# A minibinder for a Herbaspirillum Fis family transcriptional regulator

Our starting design is a 71-residue minibinder that lays its first helix against a Fis family transcriptional regulator from Herbaspirillum, with its third helix touching alongside. Every structure and outcome here is a computed prediction, not an experimental measurement.

The target: MGKRKRKKAYRPRAENANAFQWAISGAYTLPLEKQRELVGYVDSSLARFYAGTATRDDWNVVANGMNISVALAYFKIGASVVDEINAGLDVLHAVARRMLSGQGPILTGGEVDAIRLGRDIYESQLAICSQAEAHRAVARVRDMHRSGGMTDMAKLYADMAAAPVLEAA

The starting binder: QLSNDEYLAMAKKSARRYLEAFEALRDEKNARNRAAGLPVDETVEDYDEILAPYDQGEAKDSDDLKVLLLR

Here is the predicted structure of the unmutated complex.
Amino acid sequence: MGKRKRKKAYRPRAENANAFQWAISGAYTLPLEKQRELVGYVDSSLARFYAGTATRDDWNVVANGMNISVALAYFKIGASVVDEINAGLDVLHAVARRMLSGQGPILTGGEVDAIRLGRDIYESQLAICSQAEAHRAVARVRDMHRSGGMTDMAKLYADMAAAPVLEAA
Amino acid sequence: QLSNDEYLAMAKKSARRYLEAFEALRDEKNARNRAAGLPVDETVEDYDEILAPYDQGEAKDSDDLKVLLLR
């Protein structure tokens, strides 16, 4: 057969993501490319945790992803599994305390399991949510960081943060 | 320092939580698809069959569990 015509539709409707489609595309699911990008940031940093070489920047990338996951659950995407997401966040908070005390970023086997479950829930939520829901979840996390400052938890995040790595979403 | 039996029991419990979480997320996706008139995935998984290898020290990692749930 000659050239692959329309059957080469690896990105069949990407050309419709112009400025006018942006306003109405908020009801559609996230494009697969965007899903992979968001998960990819988390996976790159998790690989460094598994290797024992994670930095504070890596911690912030993973924590940002898991906080977006909690926000999606707040908007009823994965609400039934919010306890599992929070267990992963609790592990991340314990890891932050160890890192701030001068310990390496080493995870126990149980900590790895909780973080992997949270990461996999996040991936599944992104496959379910609309673009508008993803945008709201990111905005909620951004607002949460701006309104912190007086709790022990807000102080923990401030001590770990130079700047949020995943702010561009 | 977990014993081998404690490690296997924890791994099995974690795998069950994983299966339950993904089933809940599939049910949410099905609800959205049903409301939109799109196909749904009503595959029924036998958790006891999936988890039985854990009693024999053959724990599955999360990637293996995802393959089972996404087929």

Along the binder's first helix, Ala21, Leu25 and Lys29 meet a hydrophobic patch made of target Val81, Ile121 and Ile128, while Tyr18 and Phe22 lie against target Asp120. Binder Arg17 and Arg32 form salt bridges with target Glu84 and Glu133, and Glu28 reaches a target loop. From the third helix, Lys66 pairs with target Asp120 and Glu123. Each candidate alters the baseline, meaning the best design so far.

1. Binder Ala21 rests on target Val81. Is binding up, down or flat after Ala21 to Val? Up, by prediction, and this becomes the baseline. Valine also reaches target Glu84 and Ile121. It probably fills spare room, which seems to outweigh the loss of binder Arg32's hydrogen bond to the target backbone.

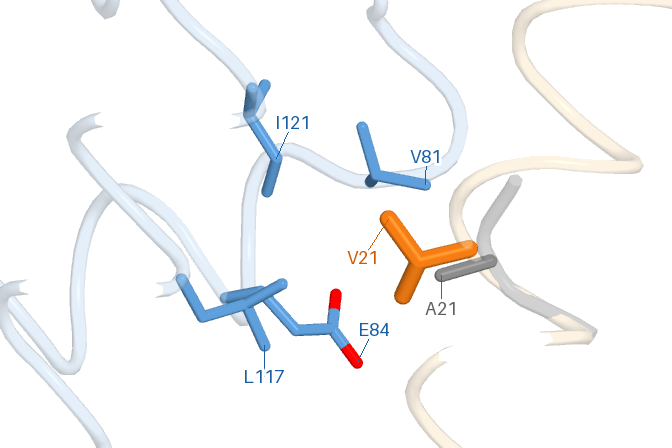
Ala21 to Val, with the old binder laid onto the new pose, shows the old side chain in gray, the new in orange, and target Val81, Glu84, Leu117 and Ile121 in blue. Each close-up shows one of several predicted models, with close polar atoms joined by dashes; a bond that most other predictions lack is treated as absent in the text.

2. Binder loop residues Leu38 and Glu42 have no lasting contact with the target. Would binding be better or worse after Leu38 to Ala and Glu42 to Asp? Neither, it is expected to be similar, and the baseline stays. The new residues also sit clear of the target, which likely explains the indifference.

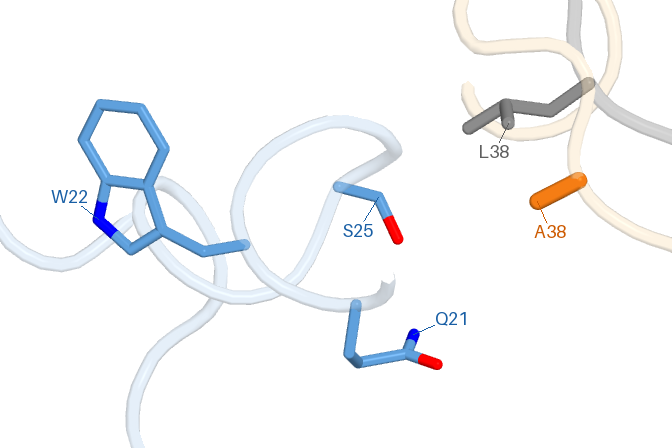
Leu38 to Ala is shown with target Gln21, Trp22 and Ser25.

3. Binder Phe22 leans on target Asp120. Should we worry that Phe22 to Glu might wreck binding? No, it seems to leave predicted binding alone, and we keep the baseline. Glutamate finds no steady partner, the binder shifts, and its Lys66 loses both salt bridges. New packing by binder Leu25 and Glu28, and less repulsion from target Arg119, may compensate.

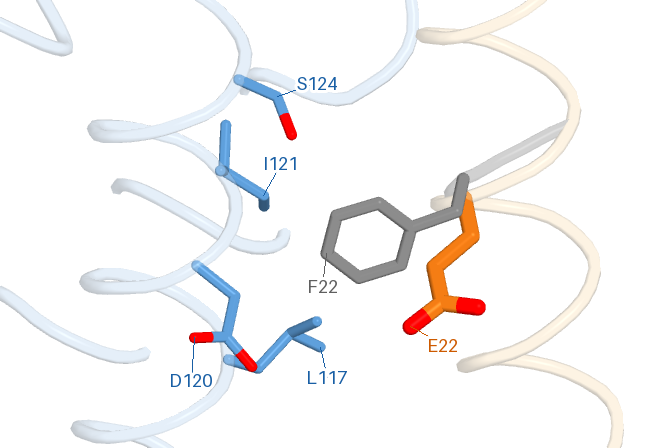
Phe22 to Glu is shown with target Leu117, Asp120, Ile121 and Ser124.

4. Binder Arg32 touches target Ile128 and pairs with Glu133, while Ser62, on the binder's third helix, hydrogen-bonds to target Arg116. Does Arg32 to Leu with Ser62 to Asp gain or lose affinity? It loses a great deal of predicted affinity, and no reliable placement emerges. The missing salt bridge is a plausible cause, but this candidate cannot separate the two replacements.

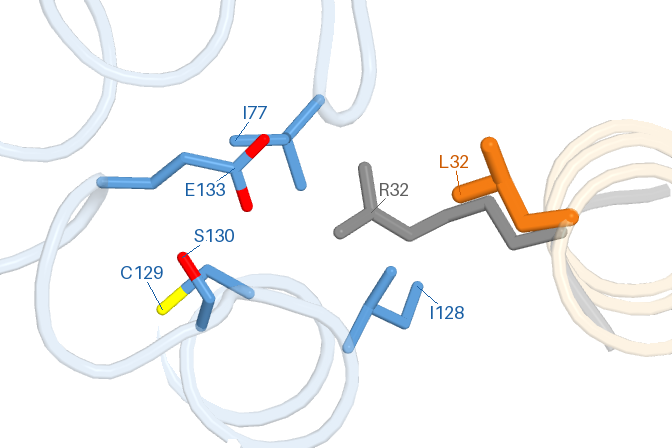
Arg32 to Leu is laid onto the earlier pose beside target Ile77, Ile128 and Glu133.

5. Binder Val21 nestles among target Val81, Glu84 and Ile121. Does binding drop with Val21 to Phe? Yes, predicted binding drops sharply, leaving no convincing bound arrangement. A space that favors valine over alanine is probably too small for an aromatic ring.

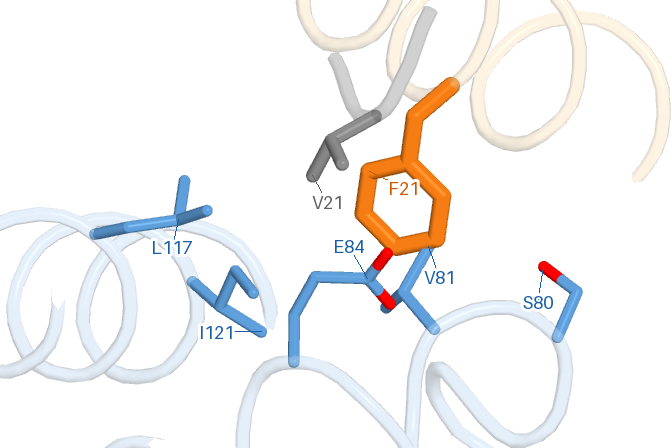
Val21 to Phe is laid onto the earlier pose beside target Val81, Glu84, Leu117 and Ile121.

6. Binder Leu25 covers target Val81, Ile121 and Ile128, and binder Glu28 touches target Ile77 and hydrogen-bonds to Gly78's backbone. Does a candidate with Leu25 to Ala and Glu28 to Arg hold on more tightly? Seemingly not; its modelled grip loosens greatly, and its position becomes uncertain. Lost hydrophobic bulk, a lost hydrogen bond or both could be responsible.

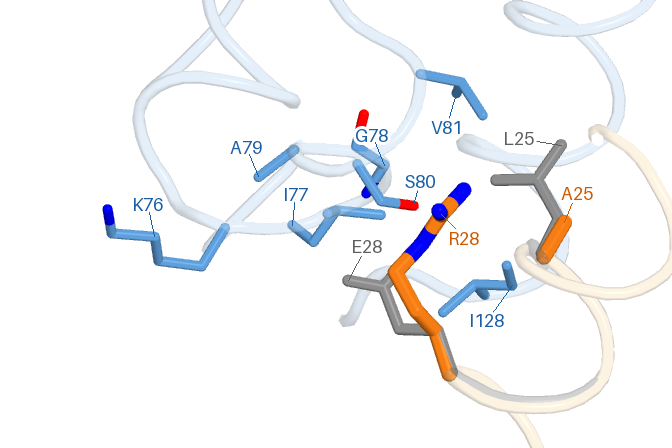
Leu25 to Ala and Glu28 to Arg are laid onto the earlier pose beside target Ile77, Gly78, Val81 and Ile128.

7. Binder Phe22 still lies on target Asp120, and Ser62 still bonds to target Arg116. Up, down or flat after Phe22 to Met with Ser62 to Asp? Up, in the prediction, and both enter the baseline. Methionine touches target Asp120 and Ile121, while Asp62 sits near the like charge of target Asp113. Binder Lys66 trades its salt bridges for one with Asp113. Methionine's flexibility may improve the fit, though neither replacement earns the credit alone.

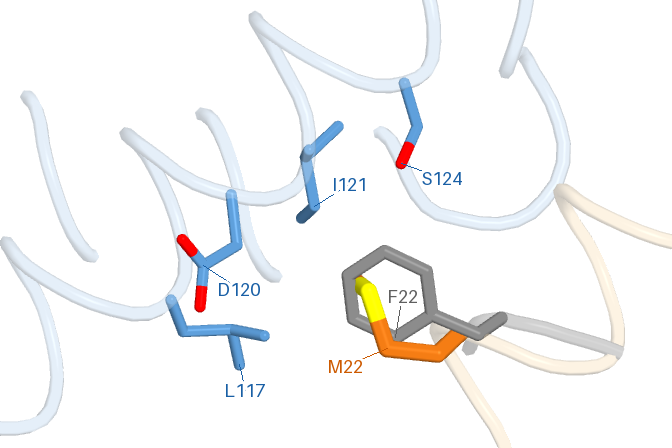
Phe22 to Met is shown with target Leu117, Asp120, Ile121 and Ser124.

8. Binder Glu28 now touches target Ile77 and Ile128 and keeps its bond to Gly78. Better or worse after Glu28 to Gly? Much worse, apparently, with no dependable complex predicted. Glycine removes the side chain that holds the target loop, and it may also destabilize the binder's helix.

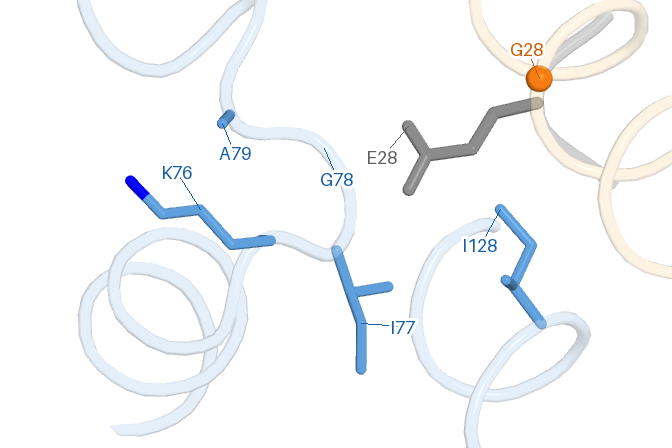
Glu28 to Gly is laid onto the earlier pose beside target Ile77, Gly78 and Ile128.

9. Binder Leu25 sits against target Val81, Ile121 and Ser124. Should Leu25 to Phe worry us? Yes, binding is predicted to worsen severely. The ring keeps those neighbors and adds target Gly78, Gln125 and Ile128, but binder Val21 loses target Leu117, and Lys66 switches from target Asp113 to Asp120. Extra bulk may disturb the surrounding fit, so touching more need not mean fitting better.

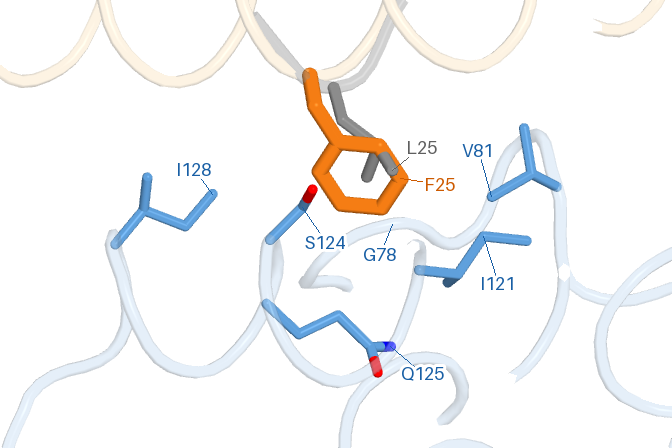
Leu25 to Phe is shown with target Gly78, Val81, Ile121, Ser124, Gln125 and Ile128.

10. Binder Tyr18 lies across target Leu117 and Asp120, hydrogen-bonding to the latter. Does Tyr18 to Met gain or lose affinity? It loses predicted affinity. Methionine retains only Leu117, and binder Lys66 loses its salt bridge to target Asp113. Hydrophobic contact alone seems unable to replace tyrosine's hold on Asp120.

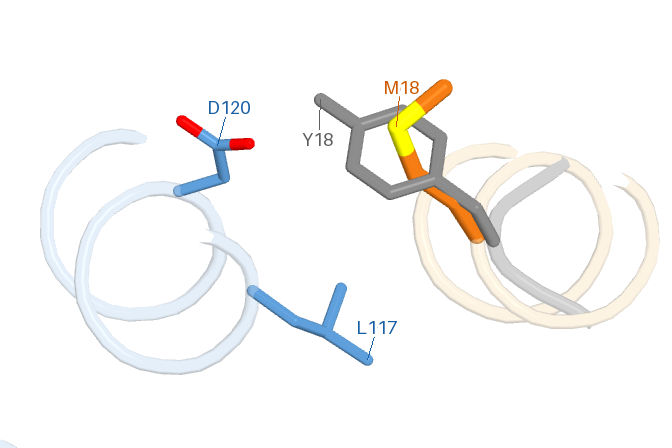
Tyr18 to Met is shown with target Leu117 and Asp120.

11. Binder Asp62 sits close to target Asp113, another acid. Judge Asp62 to Val: does binding drop? No, computed binding climbs, and valine joins the baseline. It rests against Asp113, while binder Lys66 moves its salt bridge back to target Asp120. Exchanging charge repulsion for packing is the likely benefit.

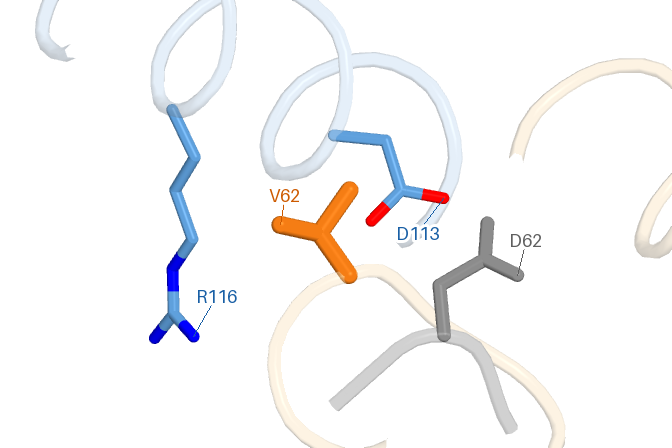
Asp62 to Val is shown with target Asp113 and Arg116.

12. Binder Tyr18 still touches target Leu117 and bonds to Asp120. Does the binder hold on more tightly with Tyr18 to Phe? Seemingly not; its predicted grip is far looser. The ring still touches both residues, but the hydrogen bond is gone. Since only the hydroxyl is removed, that bond appears central to tyrosine's value.

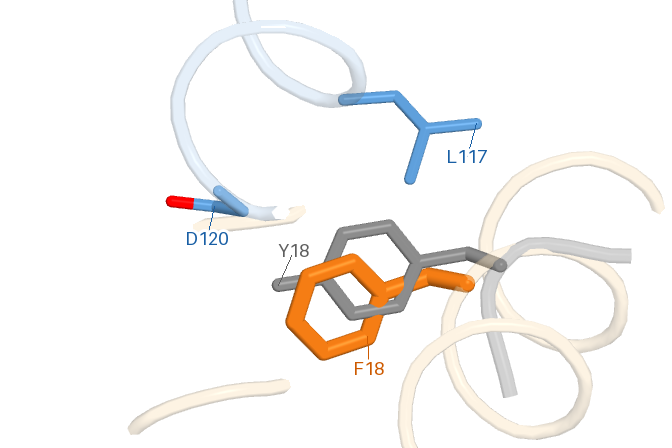
Tyr18 to Phe is shown with target Leu117 and Asp120.

13. Binder Lys66 forms a salt bridge with target Asp120. Is binding up, down or flat after Lys66 to Glu? Down, as modelled. Glutamate has no stable target contact, binder Val62 leaves target Asp113, and binder Asp63 loses its salt bridge to target Arg116. Reversing the charge probably pushes the third helix away from the target's acids.

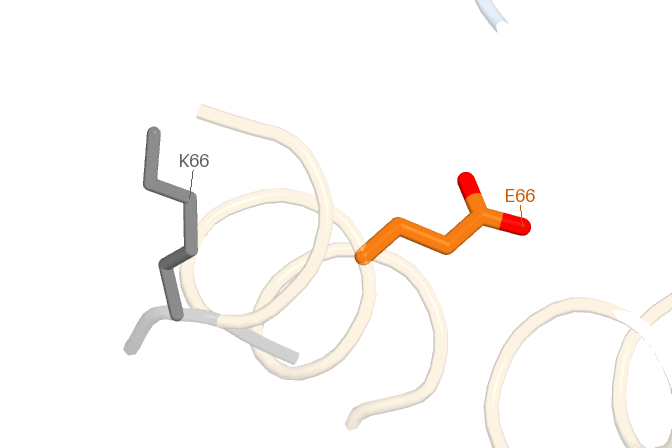
Lys66 to Glu is shown with the old binder laid onto the new pose and no target residue near enough to draw.

14. Binder Met22 contacts target Asp120 and Ile121, and Lys29 rests on target Ile128. Would binding be better or worse after Met22 to Arg with Lys29 to Phe? Worse, the prediction suggests. The binder sits differently, with Phe29 spreading over target Ile77, Gly78, Ser124, Gln125 and Ile128, and Arg22 approaching the like charge of target Arg11. Either replacement could be upsetting the earlier fit.

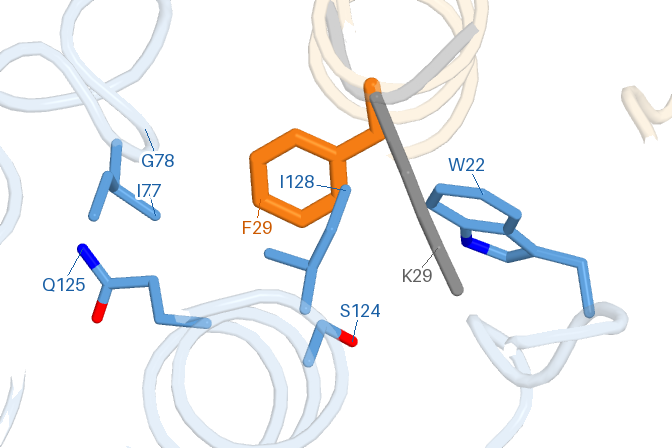
Lys29 to Phe, with the old binder laid onto the new pose, appears beside target Ile77, Gly78, Ser124, Gln125 and Ile128.

15. The baseline keeps Met22 against target Asp120 and Ile121. Need we worry about Met22 to Gln? Yes, binding is expected to weaken. Glutamine instead hydrogen-bonds to target Ser124, and the binder shifts, bringing its Leu38 onto target Trp22. The new bond probably fails to repay methionine's packing on Ile121. Phenylalanine lacks that packing too, which may explain why exchanging it for glutamate matters so little.

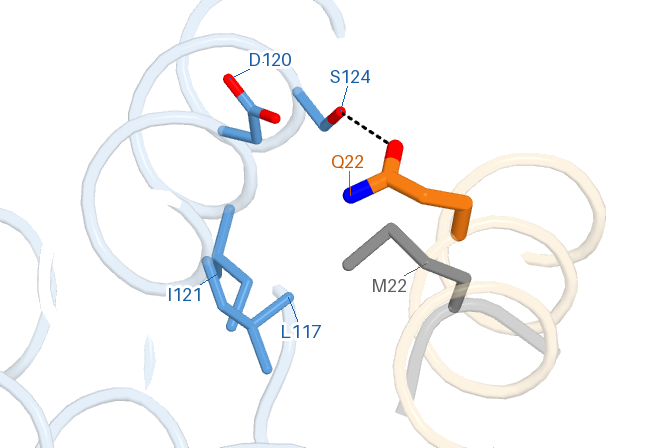
Met22 to Gln is shown with target Leu117, Asp120, Ile121 and Ser124.

16. Consider binder Tyr18, lying on target Leu117 and bonded to Asp120. Does Tyr18 to Asn gain or lose affinity? It is predicted to lose heavily. Asparagine touches only Leu117, and binder Val62 comes off target Asp113. Though polar, asparagine is probably too short to reach Asp120. Every replacement tried here loses that hydrogen bond, but the contacts do not explain why methionine suffers least.

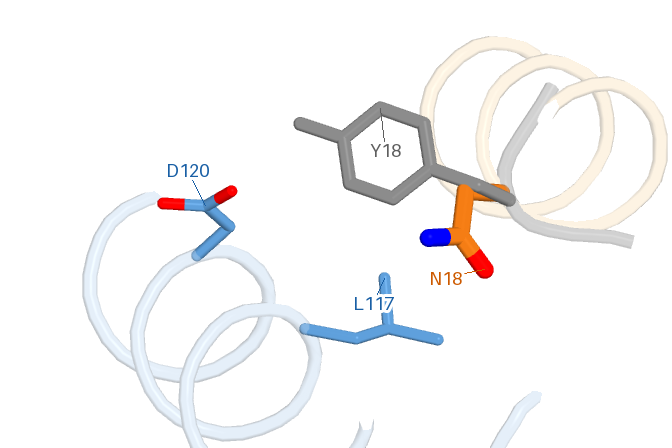
Tyr18 to Asn is shown with target Leu117 and Asp120.

The best design overall is candidate 11, which carries Ala21 to Val, Phe22 to Met and Ser62 to Val, the last by way of aspartate. It is predicted to bind far better than the start, through a confidently modelled interface.

Its sequence: QLSNDEYLAMAKKSARRYLEVMEALRDEKNARNRAAGLPVDETVEDYDEILAPYDQGEAKDVDDLKVLLLR

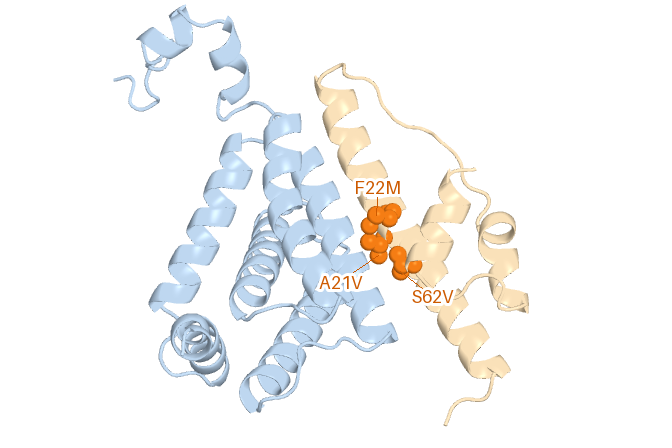
The final complex shows the target in pale blue and the binder in pale orange, with side chains that differ from the start as orange spheres.

So what does this target want? The predictions favor moderately sized hydrophobic side chains on the binder's first helix, with Val21, Met22 and Leu25 covering the patch around target Val81 and Ile121. Around them, they favor specific polar partners: Tyr18 with its hydroxyl on target Asp120, and Glu28 on the backbone of target Gly78. Arg32, paired with target Glu133, also looks worth keeping, though it is never replaced alone. The salt bridges of binder Arg17 and Asp63 are present but not directly tested.

On the third helix, the predictions favor an uncharged valine at 62 and a positive lysine at 66, both facing target acids. They argue against acids at those positions, phenylalanine at 21 or 25, glutamine in place of Met22, glycine at 28, and giving up the hydrogen bond of Tyr18.